Predicted effects of paired side-chain swaps in a 67-residue minibinder against a bacterial deacylase

The target was a deacylase from the Bacteroidota/Chlorobiota group of bacteria, and the sequence below may be one domain of it.

Target sequence: MPLKRLTYYLDEKKVKYRIQKHKTAFTSMEVAARTHTPGKKVAKTVIMIIDDEMKMVVLPSTHKIDFDHIREALGAGYARLATEVEFENKFPDCELGAMPPFGNLYDMDTIVSESLTEENEIVFDAGSHDEVMIMAYRDYEKLVKPLVLPVGVKMA

The site was a mixed surface. Its strands contributed Lys44, Thr45, Val46, Ile47, His63, Lys64 and Leu81, while Phe26 and Thr27 lay in a loop leading to helical Met29 and Glu30. Glu84, Phe87 and Glu88 formed an acidic and aromatic edge near the loop residues Leu96 and Gly97, and Met155 and Ala156 lay at the chain's end. Every complex described here was modelled by computer, and the effect of each swap was judged from those models and their interface scores, not measured.

Starting binder: DDREEDRKEIARLTARGFELFARWLAKGGKDLTDPDYREARQIVYELRVMMTEPNPAAIDLMSRVLG

In silico complex, binder last:
């Protein structure tokens, strides 16, 4: 079952979405393969600490976090990956690591990769390692109102 | 080569993760607060963030630690 916090929110906002089940996958590139989705459309949710604030950073499966670029773009003193221990209690209704890119549902700022803004639809984990949600990027952006930055470097 | 550097780092993290997980199993593999287990989970999180291409050993580690 997809995450109720997310589906109730989207249903209340009357936003269209689809749910797709897949075999358990622990990486976004596996999700892309198992759902037959181009990797550039599959978003991974990364929890970072940026100047002592925990933030959700969202980028395509095909990209690697560019820590220096994020730090420079935000004028931050430092940026690092949060530890799992630091965020394990922030998402009580998700399987850890399968958090959807909706920081606004968890009182957390969301930063999204510029590259995802180029997609008509995006795909992301829906609270478990065996389900994804598909929705229009335009609807995602209107709901979440993320800060759009070039947070990643495309690999290959 | 940035991709070659990433592959080396993924290999190092994967090997370390297997070492920690094996040590945890040798202690009974039940205490989820054990530092070896916690560090293995952190390695898995880092691998999931950085990987952009298949790596069977890393995926195997993830399945063992998270499964």
């Amino acid at each position: 079952m997809p995450l109720k916090r997310l589906t109730y929110y989207l249903d209340e906002k009357k936003v269209k979405y689809r749910i797709q089940k897949h075999k358990t996958a622990f990486t976004s590139m596996e999700v892309a393969a198992r759902t037959h989705t181009p990797g550039k459309k599959v978003a991974k949710t990364v929890i970072m600490i940026i100047d002592d604030e925990m933030k959700m950073v969202v980028l395509p499966s095909t990209h690697k976090i560019d820590f220096d670029h994020i730090r420079e773009a935000l004028g931050a003193g430092y940026a690092r990956l949060a530890t799992e221990v630091e965020f394990e209690n922030k998402f009580p209704d998700c399987e850890l690591g399968a958090m959807p890119p909706f920081g606004n549902l968890y009182d957390m700022d969301t930063i999204v990769s510029e590259s995802l803004t180029e997609e008509n639809e995006i795909v992301f984990d829906a609270g478990s390692h065996d389900e994804v949600m598909i929705m229009a990027y335009r609807d995602y952006e209107k709901l979440v109102k993320p800060l759009v930055l070039p947070v990643g470097v495309k690999m290959a | 080569d940035d991709r070659e550097e990433d592959r080396k780092e993924i290999a190092r993290l994967t090997a370390r993760g297997f070492e920690l997980f094996a040590r945890w199993l040798a202690k009974g593999g039940k205490d989820l607060t054990d530092p070896d287990y916690r560090e293995a989970r952190q390695i898995v999180y880092e691998l999931r963030v950085m990987m952009t291409e298949p790596n069977p050993a890393a995926i195997d580690l993830m399945s063992r630690v998270l499964g």

This binder had three helices. In helix 1, Arg3 lay against target Met155 and Asp6 formed a salt bridge with target Lys64. Helix 2 supplied the centre: Arg38 and Arg41 paired with target Glu88 and Glu84, while Gln42, Tyr45, Arg48 and Val49 reached the strands and nearby loops. Thr52 and Pro54 followed in a loop, and helix 3 placed Ile59, Met62 and Leu66 near target Met29 and Phe26. Swaps were tested in pairs, each pair on the best design so far.

Round 1 combined p.Arg41Lys and p.Gln42Lys, adjacent positions in helix 2. It gave a large predicted loss, and the starting binder remained the best design so far. Lys41 kept both the contact and the salt bridge that Arg41 had made with target Glu84. Gln42 had lain against target Thr83, its side chain hydrogen-bonded to the backbone of Glu84; Lys42 held no steady contact. The missing polar link at position 42 probably contributed, though the pair was not separated.

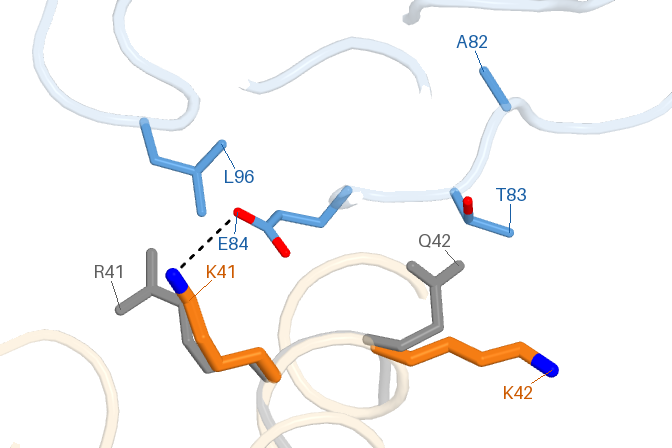
The swaps p.Arg41Lys and p.Gln42Lys near target Thr83 and Glu84, with the old side chains in gray, the new ones in orange and the target's residues in blue. Dashes in these pictures mark polar contacts in a single prediction; the discussion ignores those that don't recur across predictions.

Round 2 paired p.Thr52Gln, in the loop after helix 2, with p.Met62Val in helix 3. Predicted binding was reduced, and neither swap was kept. Thr52 had touched target Thr62, His63 and Met155. Gln52 kept those contacts, added Lys64, and hydrogen-bonded to the backbones of Thr62 and Val153. Val62 still met Phe26 and Thr27, as Met62 had. The contacts therefore do not explain the loss; a longer polar chain at position 52 may carry a cost they do not show.

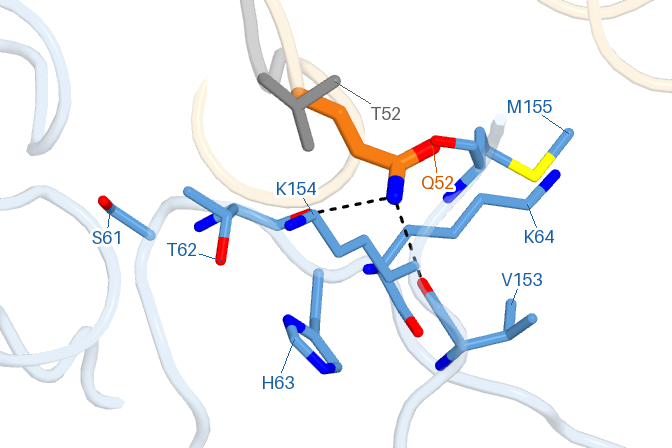
The swap p.Thr52Gln beside target Thr62, His63, Val153 and Met155.

Round 3 introduced p.Asp2Leu near the start of helix 1 and p.Met62Ile in helix 3. Predicted affinity increased, and both swaps were carried forward as the best design so far. Neither Asp2 nor Leu2 held a steady target contact in these models. Met62 had rested on target Phe26 and Thr27, whereas Ile62 kept only Phe26. The contact changes do not account for the gain, which belongs to the pair and cannot be assigned to either swap.

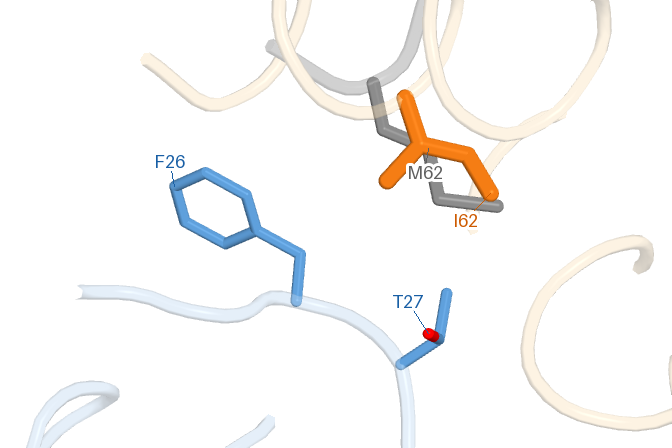
The swap p.Met62Ile beside target Phe26 and Thr27.

Round 4 brought p.Arg41Val together with p.Tyr45Ile, both in helix 2. The pair was predicted to weaken binding by a large margin and was discarded. Val41 still touched target Glu84 but lost the salt bridge made by Arg41. Tyr45 had lain against Leu81 and Phe87 and used its side chain to hydrogen-bond to the backbone of Ile47; Ile45 met Glu84 and Phe87 instead. Losing a charge pair and a polar link together is a plausible reason, since neither new side chain can replace them.

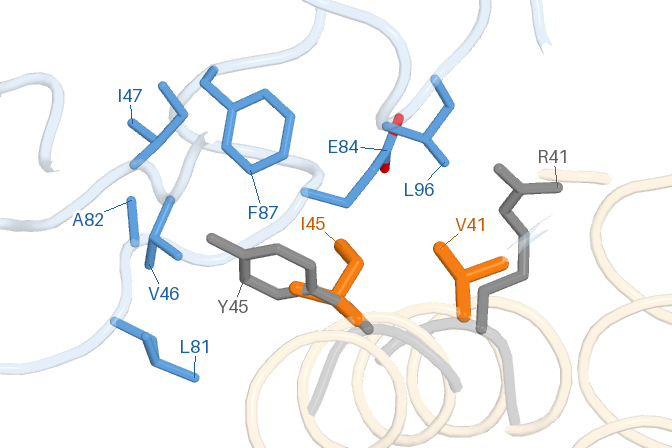
The swaps p.Arg41Val and p.Tyr45Ile near target Ile47, Leu81, Glu84 and Phe87.

Round 5 tried p.Arg3Asp in helix 1 with p.Ile62Leu in helix 3. The result was a large predicted loss, so Arg3 and Ile62 stayed. Both replacements preserved the earlier packing: Asp3 on target Met155 and Leu62 on target Phe26. Elsewhere, binder Met51 moved its contact from target Met29 to Thr27. These modest changes do not explain so large a loss, nor show which swap mattered more.

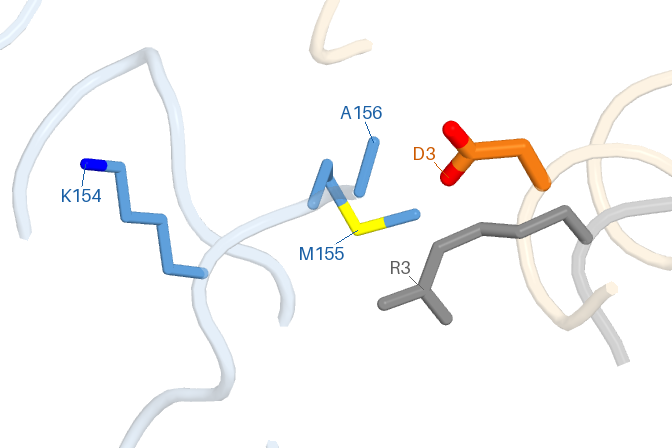
The swap p.Arg3Asp beside target Lys154, Met155 and Ala156.

Round 6 joined p.Arg48His, in helix 2, to p.Glu53Gln in the following loop. Predicted affinity decreased greatly, and the pair was not retained. His48 reproduced the listed contacts of Arg48: side-chain hydrogen bonds to the backbones of target Phe26 and Gly97, plus packing on Gly97. Glu53 had only brushed Met29, and Gln53 lay loosely near Met29, Met155 and Ala156. The contacts give no clear reason for the loss.

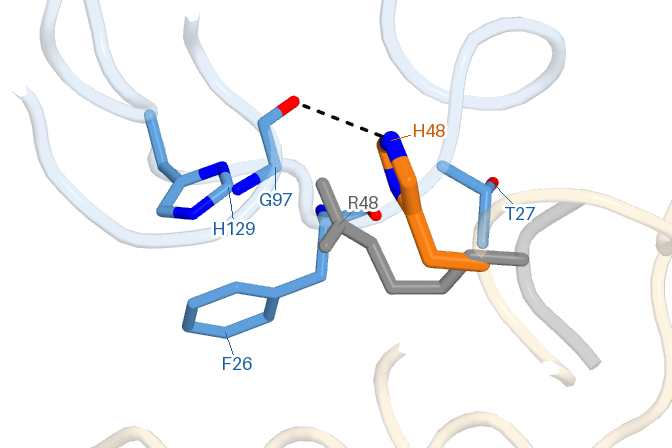
The swap p.Arg48His near target Phe26, Gly97 and His129.

Round 7 tested p.Arg48Glu alongside p.Gly67Phe, at the binder's last residue. Predicted binding was again much reduced, and the best design so far did not change. Glu48 lost the hydrogen bonds and the firm Gly97 contact of Arg48, remaining only loosely near Phe26, Thr27, Leu96, Gly97 and His129. Phe67 found no steady contact, where Gly67 had made a marginal one with Phe26. A negative charge without a clear partner at position 48 is a likely cost, though Phe67 may have added to it.

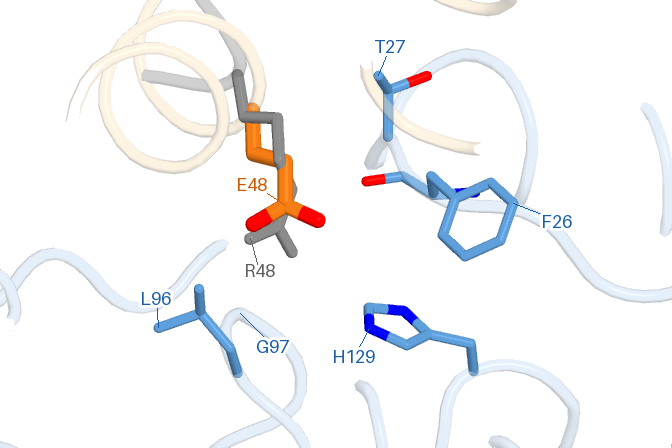
The swap p.Arg48Glu near target Phe26, Leu96, Gly97 and His129.

Round 8 placed p.Gln42Arg and p.Tyr45Met one helical turn apart in helix 2. A predicted loss followed, and both original residues were kept. Arg42 had no steady contact, so the Thr83 packing and the hydrogen bond to the Glu84 backbone disappeared. Met45 lay only loosely near Glu84, Phe87 and Leu96, without the Ile47 hydrogen bond made by Tyr45. Methionine is flexible and greasy but lacks tyrosine's ring and hydroxyl, which may be why it was a poor substitute here.

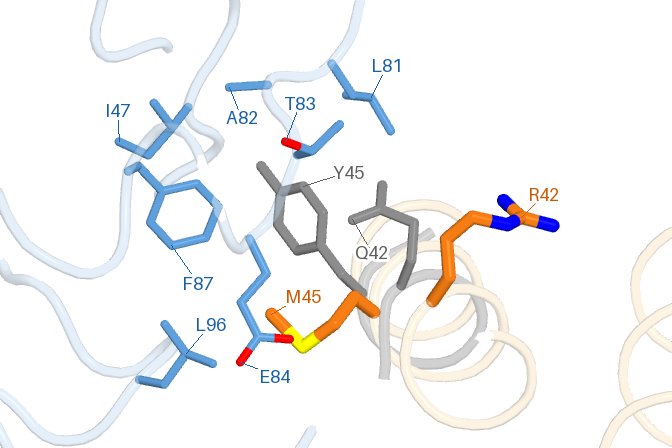
The swaps p.Gln42Arg and p.Tyr45Met near target Ile47, Leu81, Thr83, Glu84 and Phe87.

Round 9 changed two arginines of helix 2 at once, through p.Arg41Lys and p.Arg48Lys. The double swap was predicted to weaken binding strongly and went no further. Lys41 kept the salt bridge to target Glu84 but lost its packing there. Lys48 still hydrogen-bonded to the Phe26 backbone, but lost both the hydrogen bond and the packing at Gly97. Positive charge was conserved at both positions, so the thinner contacts are the likelier explanation.

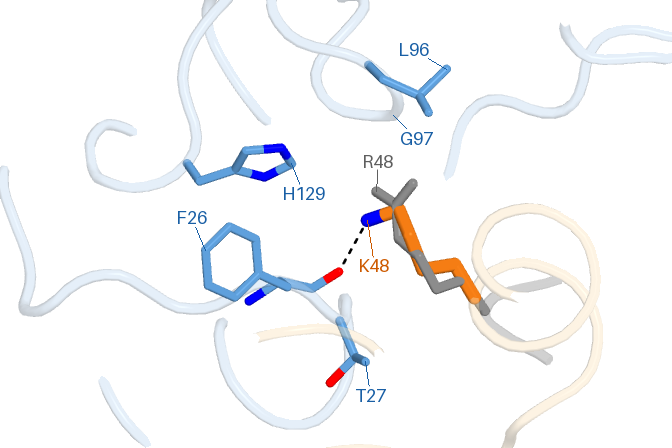
The swap p.Arg48Lys near target Phe26, Leu96, Gly97 and His129.

Round 10 combined p.Arg3Glu with p.Thr52Met, on either side of target Met155. Predicted binding was reduced, and the pair was set aside. Glu3 retained Met155, added Ala156 and hydrogen-bonded to the backbone of Ala156. Met52 kept Thr62, His63 and Met155 and gained Lys64. More contacts thus accompanied a poorer prediction, and nothing in them explains why.

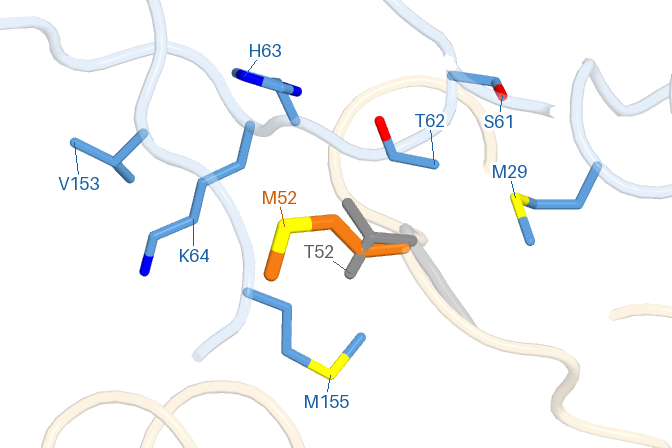
The swap p.Thr52Met beside target Thr62, His63, Lys64 and Met155.

Round 11 tested p.Arg3His with p.Gln42Tyr. It brought a large predicted loss, leaving the best design so far in place. His3 packed on target Met155 and hydrogen-bonded to its backbone. Tyr42 lay against Leu81 and Thr83 but lost the hydrogen bond that Gln42 had made to the Glu84 backbone. Binder Arg41 also lost its packing on Glu84, while Asp6 gained contact with Met155. The aromatic ring added surface at position 42 without restoring the polar link, a possible reason for the loss.

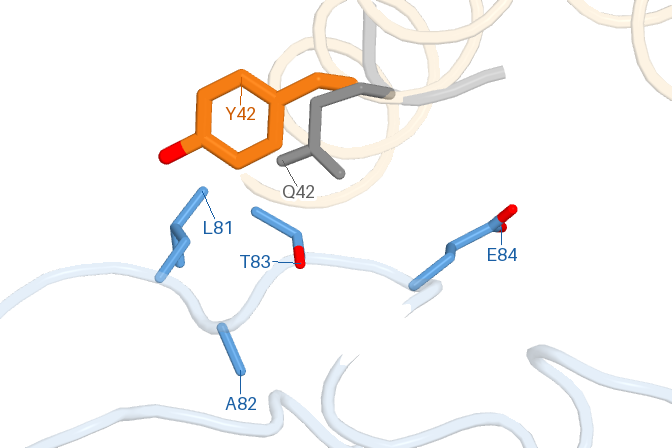
The swap p.Gln42Tyr near target Leu81, Thr83 and Glu84.

Round 12 enlarged one residue in helix 2 and changed another in helix 3, with p.Val49Leu and p.Leu66Tyr. Predicted affinity decreased by a large amount, and neither swap was adopted. Leu49 preserved the backbone hydrogen bond to target Lys44 and the packing on Val46 and Leu81. Tyr66 stayed against Phe26 and gained a hydrogen bond to Glu84, while Thr52 lost its contact with His63. The bulkier Leu49 may fit less comfortably, but the contacts do not establish this.

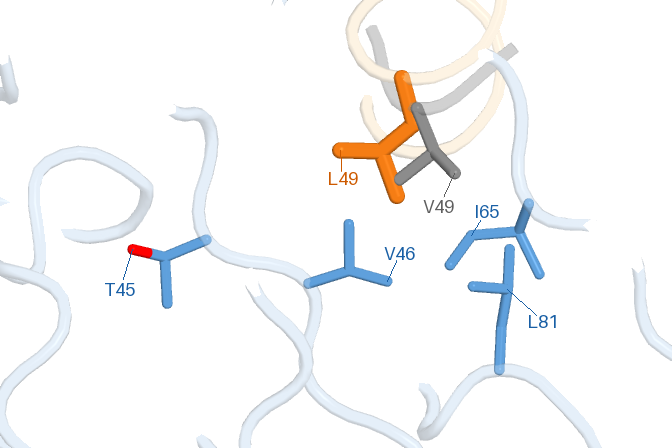
The swap p.Val49Leu beside target Thr45, Val46, Ile65 and Leu81.

Round 13 paired p.Val49Tyr with p.Gly67Val. Predicted binding was much reduced, and Val49 and Gly67 remained. Tyr49 kept the backbone hydrogen bond to target Lys44 and the contacts with Val46 and Leu81, and also reached Ile65 and Phe67. Val67 packed on Phe26 more firmly than Gly67 had. Greater contact did not bring a better prediction; the large ring at position 49 may have been too bulky, though Val67 could also have contributed.

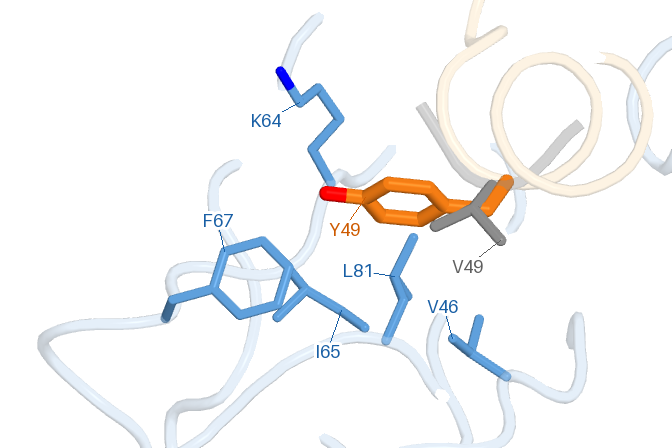
The swap p.Val49Tyr beside target Val46, Ile65, Phe67 and Leu81.

Round 14 brought p.Arg41Ser and p.Pro54Val together. The outcome was a large predicted loss, and both swaps were rejected. The model did not settle on a reliable placement, so no new contacts can be read. In the best design so far, Arg41 packed on and paired with target Glu84, while Pro54 only grazed Met29. Serine is short and uncharged and cannot form that salt bridge, a plausible part of the loss.

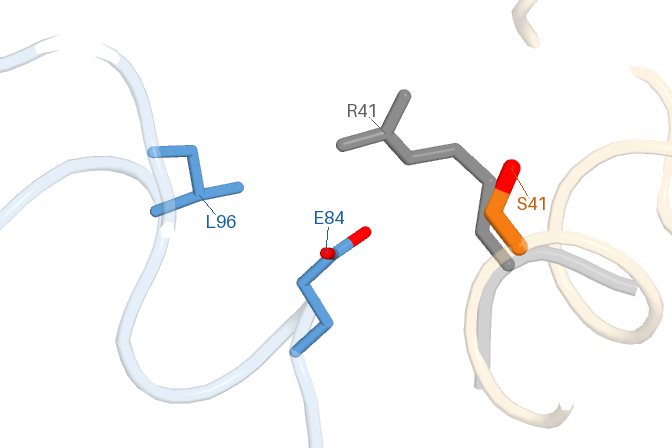
The swap p.Arg41Ser near target Glu84 and Leu96, with the variant laid onto the earlier design's pose.

Round 15 made two conservative changes, p.Arg3Lys and p.Thr52Ser. Even so, the pair was predicted to weaken binding greatly and was dropped. Lys3 kept the positive charge but had only marginal contact with target Met155 and Ala156, where Arg3 had packed on Met155. Ser52 retained all of Thr52's listed contacts with Thr62, His63 and Met155. The weaker hold of Lys3 may have mattered, but the loss of threonine's methyl group cannot be excluded.

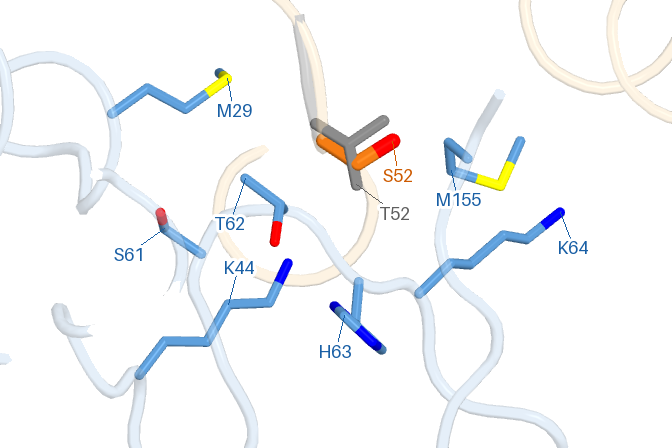
The swap p.Thr52Ser beside target Thr62, His63 and Met155.

Round 16 installed two tyrosines, p.Val49Tyr and p.Thr52Tyr. Another large predicted loss resulted, and Val49 and Thr52 were kept. Tyr49 lost the backbone hydrogen bond to target Lys44 and the Leu81 contact, packing on Val46 and hydrogen-bonding through its side chain to the Thr45 backbone instead. Tyr52 kept the threonine contacts and added Lys64. Tyr45 gained a hydrogen bond to the Ala82 backbone, but Arg41 lost its packing on Glu84. The bulk of the new rings probably disturbed the original fit.

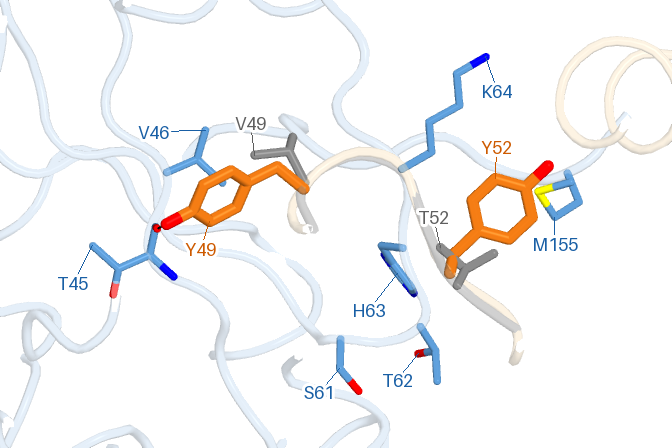
The swaps p.Val49Tyr and p.Thr52Tyr near target Thr45, Val46, Thr62, His63 and Met155.

Round 17 joined p.Asp6Ala in helix 1 with p.Arg48Met in helix 2. This pair was predicted to strengthen binding, and both swaps entered the best design so far. Ala6 still touched target Lys64 but gave up the salt bridge of Asp6. Met48 stayed against Gly97 without the hydrogen bonds of Arg48. Elsewhere, Tyr45 reached Leu96, Met50 reached Lys64, and Met51 exchanged Met29 for Thr27, while Arg41 lost its packing on Glu84. An uncharged, flexible Met48 needs no polar partner, which may help, but the gain cannot be divided between the swaps.

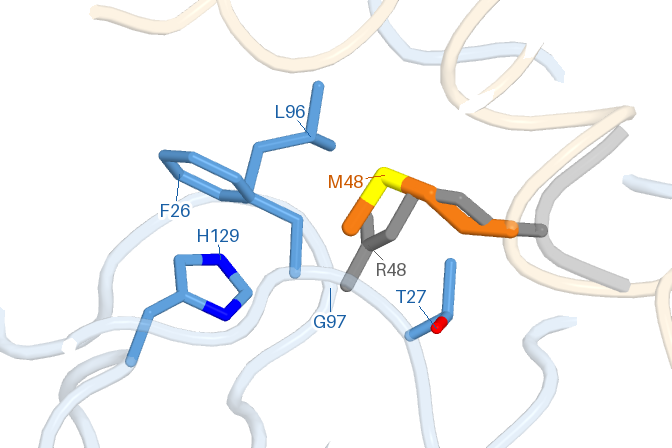
The swap p.Arg48Met near target Phe26, Thr27, Leu96 and Gly97.

The design from round 17 was the overall best. It carried p.Asp2Leu, p.Asp6Ala, p.Arg48Met and p.Met62Ile, and showed a large predicted gain over the starting binder, with a confidently modelled interface.

Final binder: DLREEARKEIARLTARGFELFARWLAKGGKDLTDPDYREARQIVYELMVMMTEPNPAAIDLISRVLG

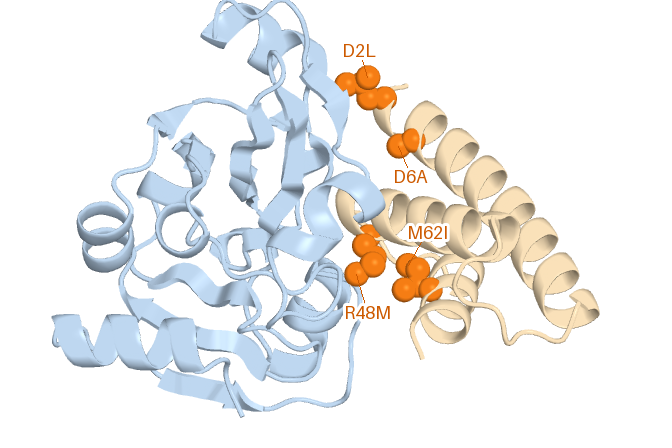
The whole final complex, with the target in pale blue, the binder in pale orange and the side chains that differ from the start shown as orange spheres.

Taken together, the predictions favor a binder whose second helix carries the interface. Position 41 favored arginine, facing target Glu84: lysine, valine and serine all appeared in losing pairs, and since lysine could keep the salt bridge, charge alone was not shown to be enough. At position 42, glutamine combined contact with Thr83 and a side-chain hydrogen bond to the Glu84 backbone; lysine, arginine and tyrosine all lost that bond. Tyrosine suited position 45, where it joined aromatic packing on Leu81 and Phe87 to a hydrogen bond with the Ile47 backbone, and isoleucine and methionine did not match it. Position 49 favored compact valine over leucine or tyrosine.

Around this centre the lessons are less certain. Position 48 accepted methionine in a winning pair, while histidine, glutamate and lysine fell in losing ones, so the arginine's hydrogen bonds were not indispensable. Threonine remained the favored residue at position 52, although glutamine, methionine and tyrosine all touched more of the target. Arginine held position 3 near Met155 against aspartate, glutamate, histidine and lysine, without a clear reason from contacts. Facing Phe26, isoleucine at position 62 came through in a winning pair, while valine and leucine were in losing ones. Leucine at position 2 and alanine at position 6 also arrived in winning pairs; Leu2 lay against Met155 in the final model, and Ala6 shows that the salt bridge to Lys64 could be given up. What the predictions advise against is adding bulk at position 49, leaving a charge poorly partnered at position 48, or giving up the polar links of Gln42 and Tyr45. They also caution against counting contacts as proof of improvement. Because every swap was tested with a partner, these remain preferences to test one at a time, and whether any of these designs truly binds is unknown.